The target was UPF0179 protein ENT95_02155 from Candidatus Bathyarchaeota archaeon.

Target sequence: MVGGRDKRIRTIVTLVGVGQAKVGELFVHKGSGVKCAECRYFNVCVKNLESGRLYRIVGLRNRVLKCEVYEVDMRVVEVVEAEILAAVPSKQAIKGVLLIFCSQRCEKQDCNNYDLCLPEYLRDGDRCEVVEVYGSISCPKGLQLSRVLLRRAPPS

Starting minibinder sequence: MNKNWSKKDKKLLSNFLAFFIRQLPLEERYRRPTKKELEEEMFRFARGAYSDKKKSKRVLKLLKEYLQ

In silico complex, binder last:
């Protein structure tokens, strides 16, 4: 059990297209379309998710409805913000510890670890719990980095 | 939009693309998808976008023409 301390993983009810409504499916929430603020489902479809973050579907509900804006069929699902693989300084790579995420600002885009050092769905300043530590990674610049699984901390 | 698609076809493709961009499905959260992987994801999404199978087939056809 990851994160066996006194925390709760925040589950959010939202709407996704029926074609992606599968447990385990990942998606990036891109925010509101132009007319979505006028939709009666705006709060559950758009406003309850943070733009630019990665979510994972963890449950399906039996309600299907039609998106009034894009006319696609949608299903009510339960999601959590996805845990993100990242590279952090090895001194911070301690399971169960909170850290403030800062990207390594590496220029080397052809590095095998580029996406770990510059993870797309975290931002500098994010409070994150270290959920798992997977060990050191190679860095051509000699930085002491570890591969970890991060979960953003819920608001207090 | 290219080609002389009808207004109905332009609206259908436009709505599909706008929706796809809003909730972009990803296969690999550790790695940015390639262009080919993103296009394959669009095709997968188009096949299941509507309960009306004729509408799903139509948007898939339009999408293939658009990406040529």
């Amino acid at each position: 059990m990851v994160g066996g301390r006194d925390k709760r993983i925040r589950t959010i009810v939202t709407l996704v297209g029926v074609g992606q409504a599968k447990v385990g499916e990942l998606f990036v929430h891109k925010g509101s379309g132009v007319k979505c603020a006028e939709c009666r489902y705006f709060n559950v479809c758009v406003k309850n998710l943070e733009s630019g973050r990665l979510y994972r579907i963890v449950g399906l509900r039996n309600r299907v409805l039609k998106c009034e804006v894009y006319e696609v069929d949608m299903r009510v699902v339960e999601v959590v913000e996805a845990e993100i693989l990242a590279a952090v300084p090895s001194k911070q790579a301690i399971k169960g510890v909170l850290l403030i995420f800062c990207s390594q600002r590496c220029e080397k885009q052809d590095c095998n670890n580029y996406d770990l050092c510059l993870p797309e769905y975290l931002r500098d300043g994010d409070r994150c719990e270290v959920v798992e530590v997977y060990g050191s990674i190679s860095c051509p610049k000699g930085l002491q980095l570890s591969r970890v699984l991060l979960r953003r901390a819920p608001p207090s | 939009m290219n080609k002389n698609w009808s207004k109905k076809d332009k609206k259908l493709l436009s709505n599909f693309l706008a929706f796809f961009i809003r909730q972009l499905p990803l296969e690999e959260r550790y790695r940015r998808p390639t262009k080919k992987e993103l296009e394959e994801e669009m095709f997968r999404f188009a096949r299941g976008a509507y309960s009306d199978k004729k509408k799903s087939k139509r948007v898939l056809k339009l999408l293939k023409e658009y990406l040529q």

All structures and binding outcomes described here were predicted, and none was measured.

When F19V and Y30R were put into the starting design, the first parent, predicted affinity held. Binder Val19, in helix 1, kept the phenylalanine's contacts with target Tyr70, Val72 and Met74 but no longer reached Gly17. Binder Arg30, in a loop, lay against target Leu85 as the tyrosine had. Most of the packing at both sites thus survived, and the parent was retained.

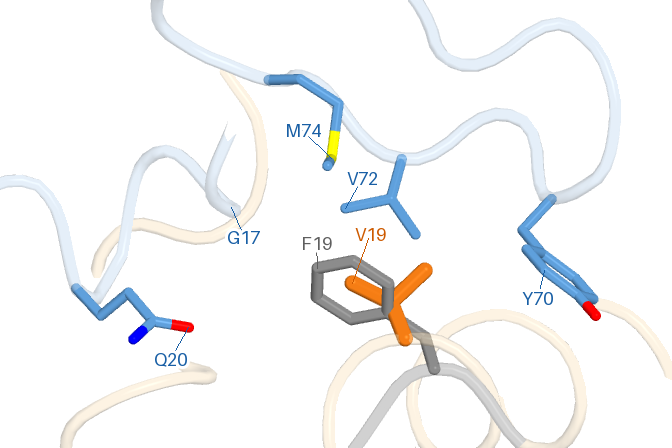
F19V beside target Gly17, Tyr70, Val72 and Met74, with the old side chain gray, the new one orange and target residues blue. Dashes in these pictures mark polar contacts in a single prediction; the description keeps to bonds found in a majority of the models.

The effect of R44P with K55R on predicted binding was detrimental. In the parent, binder Arg44 in helix 2 formed a salt bridge with target Glu25 while lying near Lys22, and binder Lys55 in helix 3 sat near the like-charged target Lys66. The mutant could not be placed reliably on the target. Proline cannot form that bridge and tends to break helices, a plausible cause, although the edits were not tested separately.

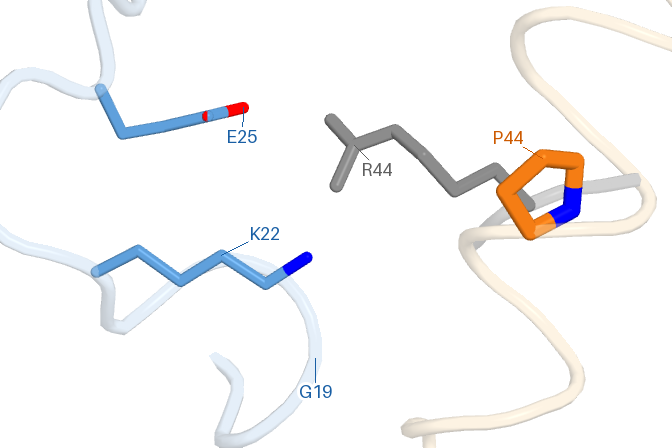
R44P with target Gly19, Lys22 and Glu25.

The mutant carrying L24R and R32F underperformed the parent in modelled binding. Binder Leu24, in the strand, had paired its backbone with target Val28. Binder Arg32, in a loop, had formed salt bridges with target Asp115 and Glu120 and a hydrogen bond to the Leu118 backbone. The mutant's binding geometry was uncertain, but phenylalanine can supply none of those polar side-chain interactions, which may have contributed to the decline.

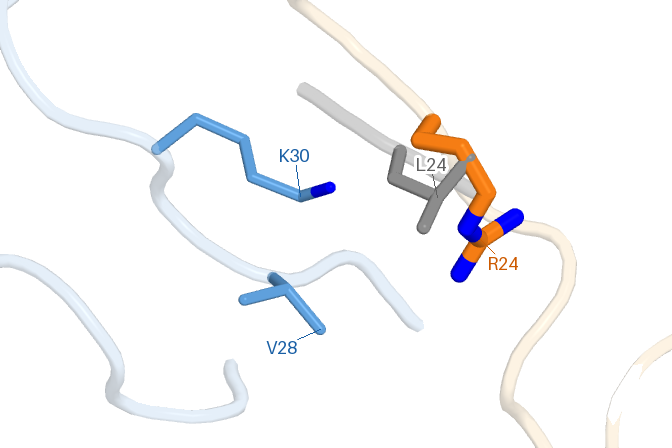
L24R with target Val28 and Lys30.

In this model, L26A appeared to leave the binder better at binding the target. Binder Leu26, in the loop after the strand, had rested on target Val28 and Tyr121. Alanine kept the backbone hydrogen bond with target Leu26 and met target Phe27 instead. The backbone of binder Gln23 gained a bond to target Gln20, while binder Lys11 lost its salt bridge with target Glu71. A small side chain may have let the strand settle more comfortably. This mutant became the parent.

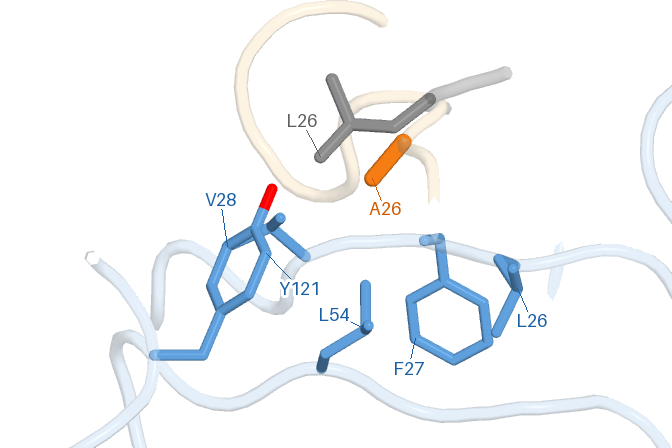
Binder edit L26A among target Leu26, Phe27, Val28, Leu54 and Tyr121.

When Q23F and the reversion A26L were introduced, predicted affinity fell. Binder Phe23, in the strand, still contacted target Phe27 but lacked the backbone bond to Gln20. The restored binder Leu26 reached target Val28, Leu54 and Tyr121 but lost its backbone pairing with target Leu26. The larger side chains may have disturbed the alignment of the strand, and gains elsewhere, including a salt bridge from binder Arg32 to target Asp115, evidently did not compensate.

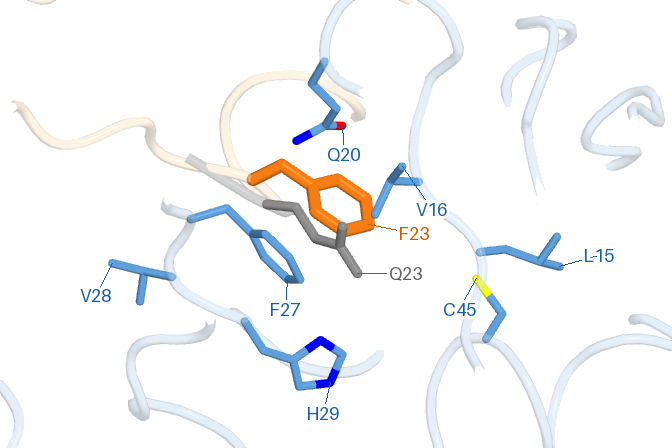
Q23F near target Leu15, Gln20, Phe27 and His29.

The effect of R29S with F45Q on computed binding was strongly favorable. Binder Arg29, in the loop, had contacted target Leu85 and formed a salt bridge with Asp115, but it also lay near the positive target Arg147. Serine removed that like-charge pairing, sat against target Ile84 and hydrogen-bonded to the Leu85 backbone. In helix 2, binder Gln45 kept the phenylalanine's contact with target Gln20 and added Gly19. Relief of repulsion and a better polar match could both have helped, and the two edits entered the parent together.

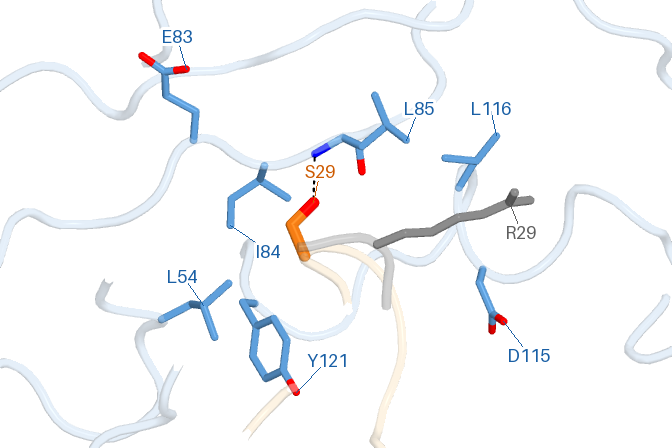
R29S near target Ile84, Leu85 and Asp115.

The mutant combining F19V and E27I outperformed the parent in predicted binding. Binder Val19 kept target Tyr70, Val72 and Met74 while giving up Val16, Gly17 and Cys67. Binder Ile27, like the loop glutamate it replaced, only grazed target Leu26, and neighboring binder Ala26 gained contact with target Tyr121. These contacts did not clearly explain the gain, and F19V had earlier been part of a neutral pair, so neither edit could be credited alone. Both were carried forward.

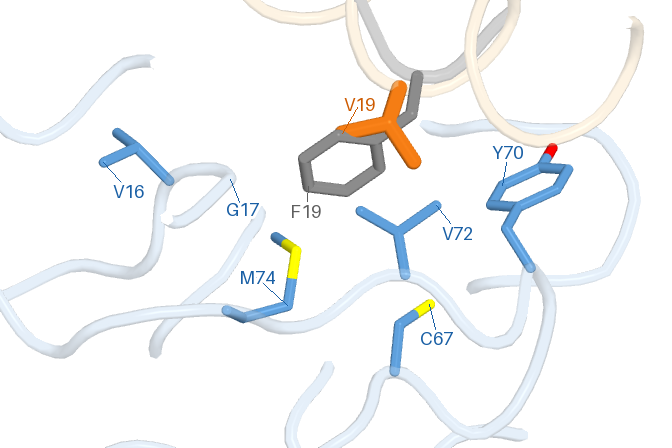
F19V with target Val16, Gly17, Cys67, Tyr70, Val72 and Met74.

In this model, R31G with E41Y appeared to leave the binder far worse at binding the target. Binder Arg31 had lain against target Asp115 and bonded through its backbone to Tyr121, whereas glycine scarcely reached Tyr121. Adjacent binder Tyr30 lost its contact with target Leu116 and its backbone pairing with Glu120. In helix 2, binder Tyr41 removed a like charge near target Glu25 but made little contact. A loop loosened by glycine was the likelier cause, though this was not isolated.

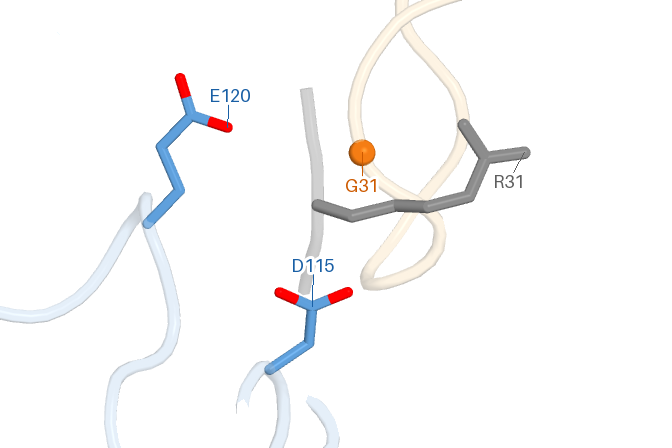
R31G with target Asp115 and Glu120.

When N15S and R22M were put into helix 1, predicted affinity was essentially unchanged. Binder Ser15 still touched target Tyr70 but lost the asparagine's hydrogen bond to its backbone. Binder Met22 preserved the backbone pairing with target Lys30 and the contact with Ser32, exchanging Gly31 for Cys36 and Tyr70. Either the lost bond mattered little or the new packing offset it. Neither edit was kept.

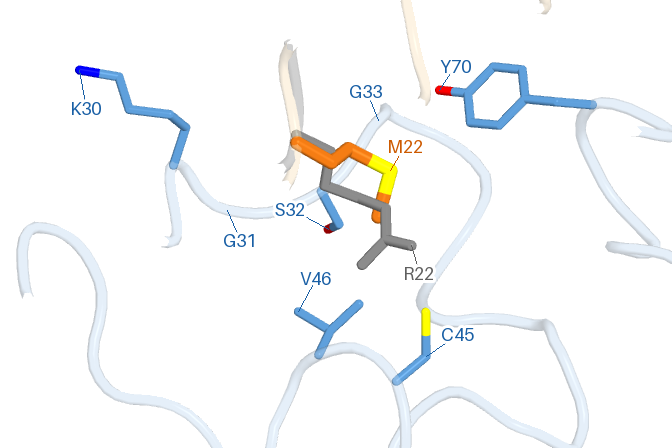
R22M near target Lys30, Gly31, Ser32 and Tyr70.

The effect of Y50F on modelled binding was neutral. In the loop after helix 2, binder Phe50 rested on target Val72 just as the tyrosine had. The hydroxyl therefore seemed dispensable at this nonpolar contact, and the parent kept Tyr50.

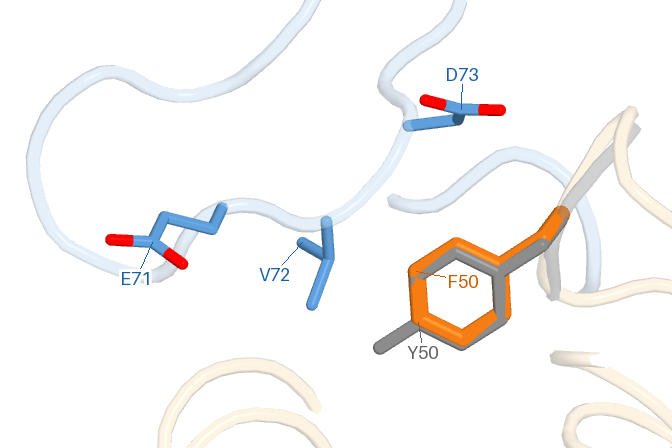
Y50F with target Glu71, Val72 and Asp73.

The mutant bearing V19M and R31F fell short of the parent in predicted binding. Binder Met19 retained target Val72 and Met74 but lost Tyr70. Binder Phe31 stayed against target Asp115, now without a complementary charge, and lost the backbone bond to Tyr121. The bond from binder Ser29 to target Leu85 also disappeared. Either edit could have been responsible, although replacing binder Arg31 had again coincided with a poorer result and lost loop contacts.

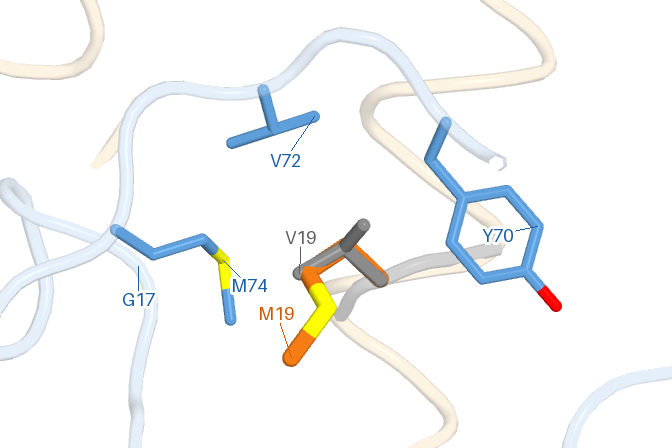
V19M with target Gly17, Tyr70, Val72 and Met74.

In this model, R22Q with I27W appeared to leave the binder no better or worse at binding the target. Binder Gln22 maintained the backbone pairing with target Lys30 and the contact with Ser32, while binder Trp27, despite its size, only brushed target Leu26. The salt bridge from binder Arg44 to target Glu25 and the contact of binder Ala26 with target Tyr121 were lost without evident cost. The parent was unchanged.

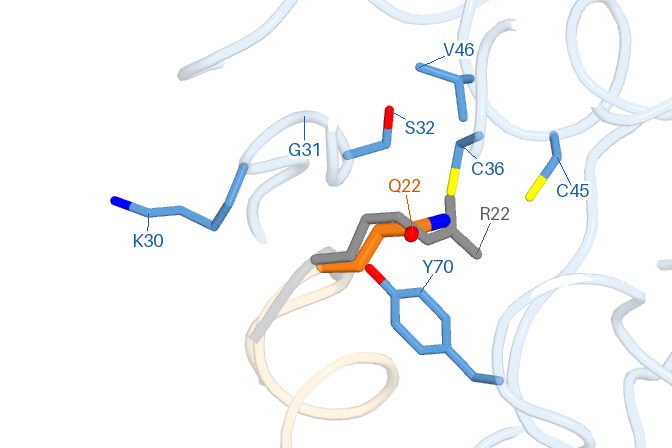
R22Q near target Lys30, Gly31 and Ser32.

When I21Q was put into the binder, computed affinity held. Both isoleucine and glutamine at this helix 1 position made only marginal contact with target Lys30, which probably explained why polarity mattered so little. The edit was not adopted.

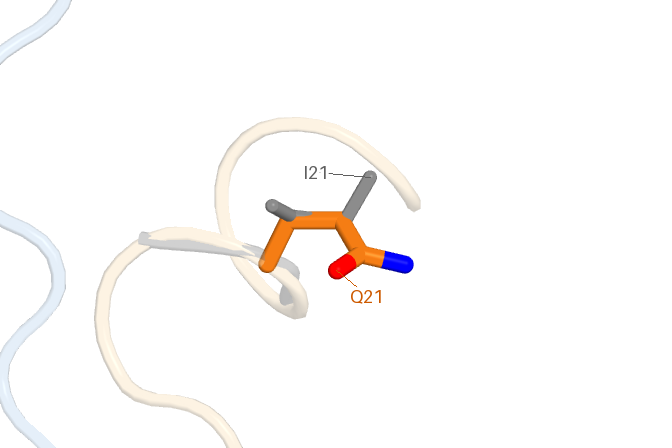
I21Q, with no target residue close enough to be drawn.

The combined effect of I21L and R22L on predicted binding was neutral. Binder Leu21 remained at the fringe of the interface. Binder Leu22 kept the backbone bond with target Lys30 and contacted Ser32 and Tyr70. That bond had persisted with arginine, methionine, glutamine and leucine, suggesting that position 22 contributed mainly through its backbone. The parent was retained.

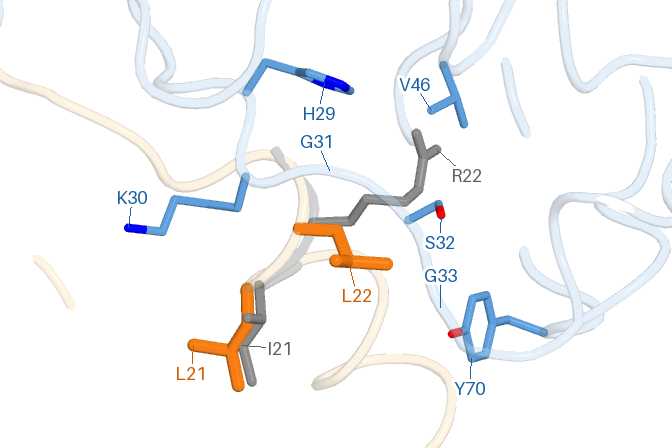
R22L and I21L near target Lys30, Gly31, Ser32 and Tyr70.

The Y30H mutant paralleled the parent in modelled binding. Binder His30 reproduced the tyrosine's contacts with target Leu85, Asp115 and Leu116, along with its backbone pairing with Glu120. A smaller, more polar ring apparently served equally well, and the edit was not carried forward.

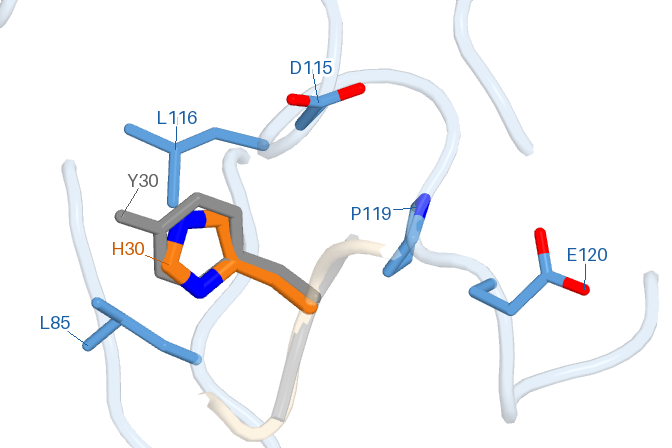
Y30H with target Leu85, Asp115, Leu116 and Glu120.

In this model, I21Y with Y30F appeared to make no difference to binding. Binder Tyr21 hardly engaged target Lys30, and binder Phe30 kept the same packing and backbone bond as tyrosine and histidine. The hydroxyl at position 30 thus seemed unnecessary, and the parent stood.

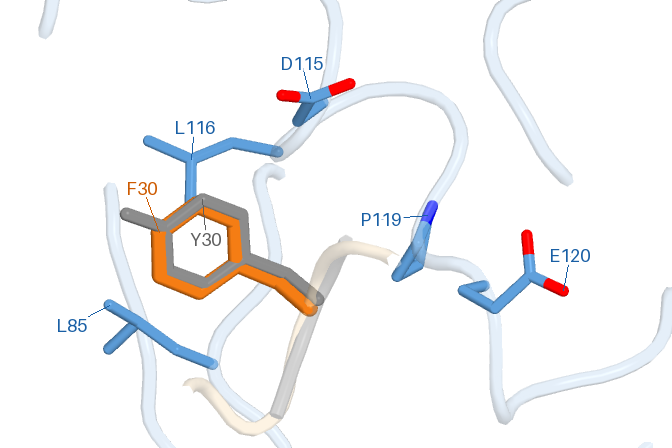
Y30F with target Leu85, Asp115, Leu116 and Glu120.

When A26E was put into the binder, predicted affinity fell. Binder Glu26 kept the backbone pairing with target Leu26, added contact with Leu54 and hydrogen-bonded to Tyr121. However, binder Ser29 lost its hold on target Ile84 and Leu85, and binder Tyr30 lost contact with target Asp115. A longer, charged side chain in this largely nonpolar site may have displaced the loop. Like leucine, it fared worse than alanine, consistent with a preference for small size.

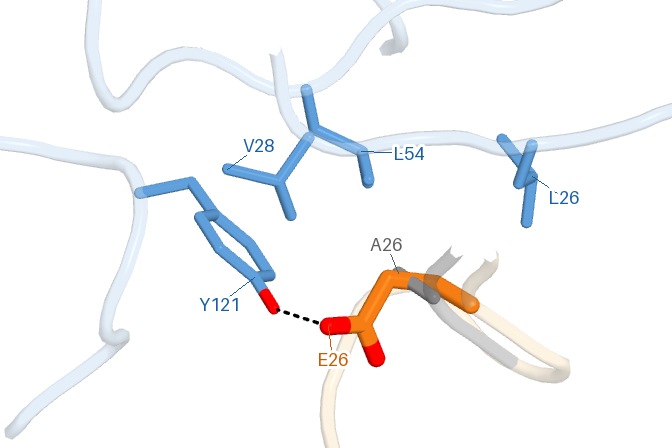
A26E among target Leu26, Val28, Leu54 and Tyr121.

The best design in the series carried F19V, L26A, E27I, R29S and F45Q. It was predicted to bind far better than the starting design, and its interface was modelled with confidence.

Final sequence: MNKNWSKKDKKLLSNFLAVFIRQLPAIESYRRPTKKELEEEMFRQARGAYSDKKKSKRVLKLLKEYLQ

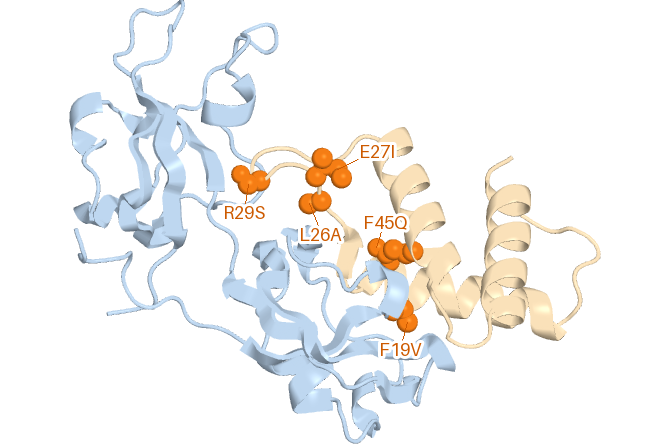
The final complex, with the target pale blue, the binder pale orange and side chains that differ from the start as orange spheres.

Overall, the predictions favored a binder whose backbone at positions 22, 24 and 26 paired with target Lys30, Val28 and Leu26, with Gln23 against target Phe27. The clearest side-chain preference was for a small residue, alanine, at binder position 26. The following loop did best with a small polar Ser29 at target Ile84 and Leu85, a ring at position 30 against target Leu85 and Leu116, and Arg31 and Arg32 facing the acidic target Asp115 and Glu120. The helices did best with a compact nonpolar Val19 on target Tyr70, Val72 and Met74 and a polar Gln45 at target Gly19 and Gln20. Binder positions 21, 22, 30 and 50 tolerated the substitutions tried.

The predictions disfavored leucine or glutamate at binder position 26. On the weaker evidence of paired edits, they also argued against removing the arginines at 31 and 32, returning to Arg29 and Phe45, or introducing methionine at 19, phenylalanine at 23, arginine at 24 or proline at 44.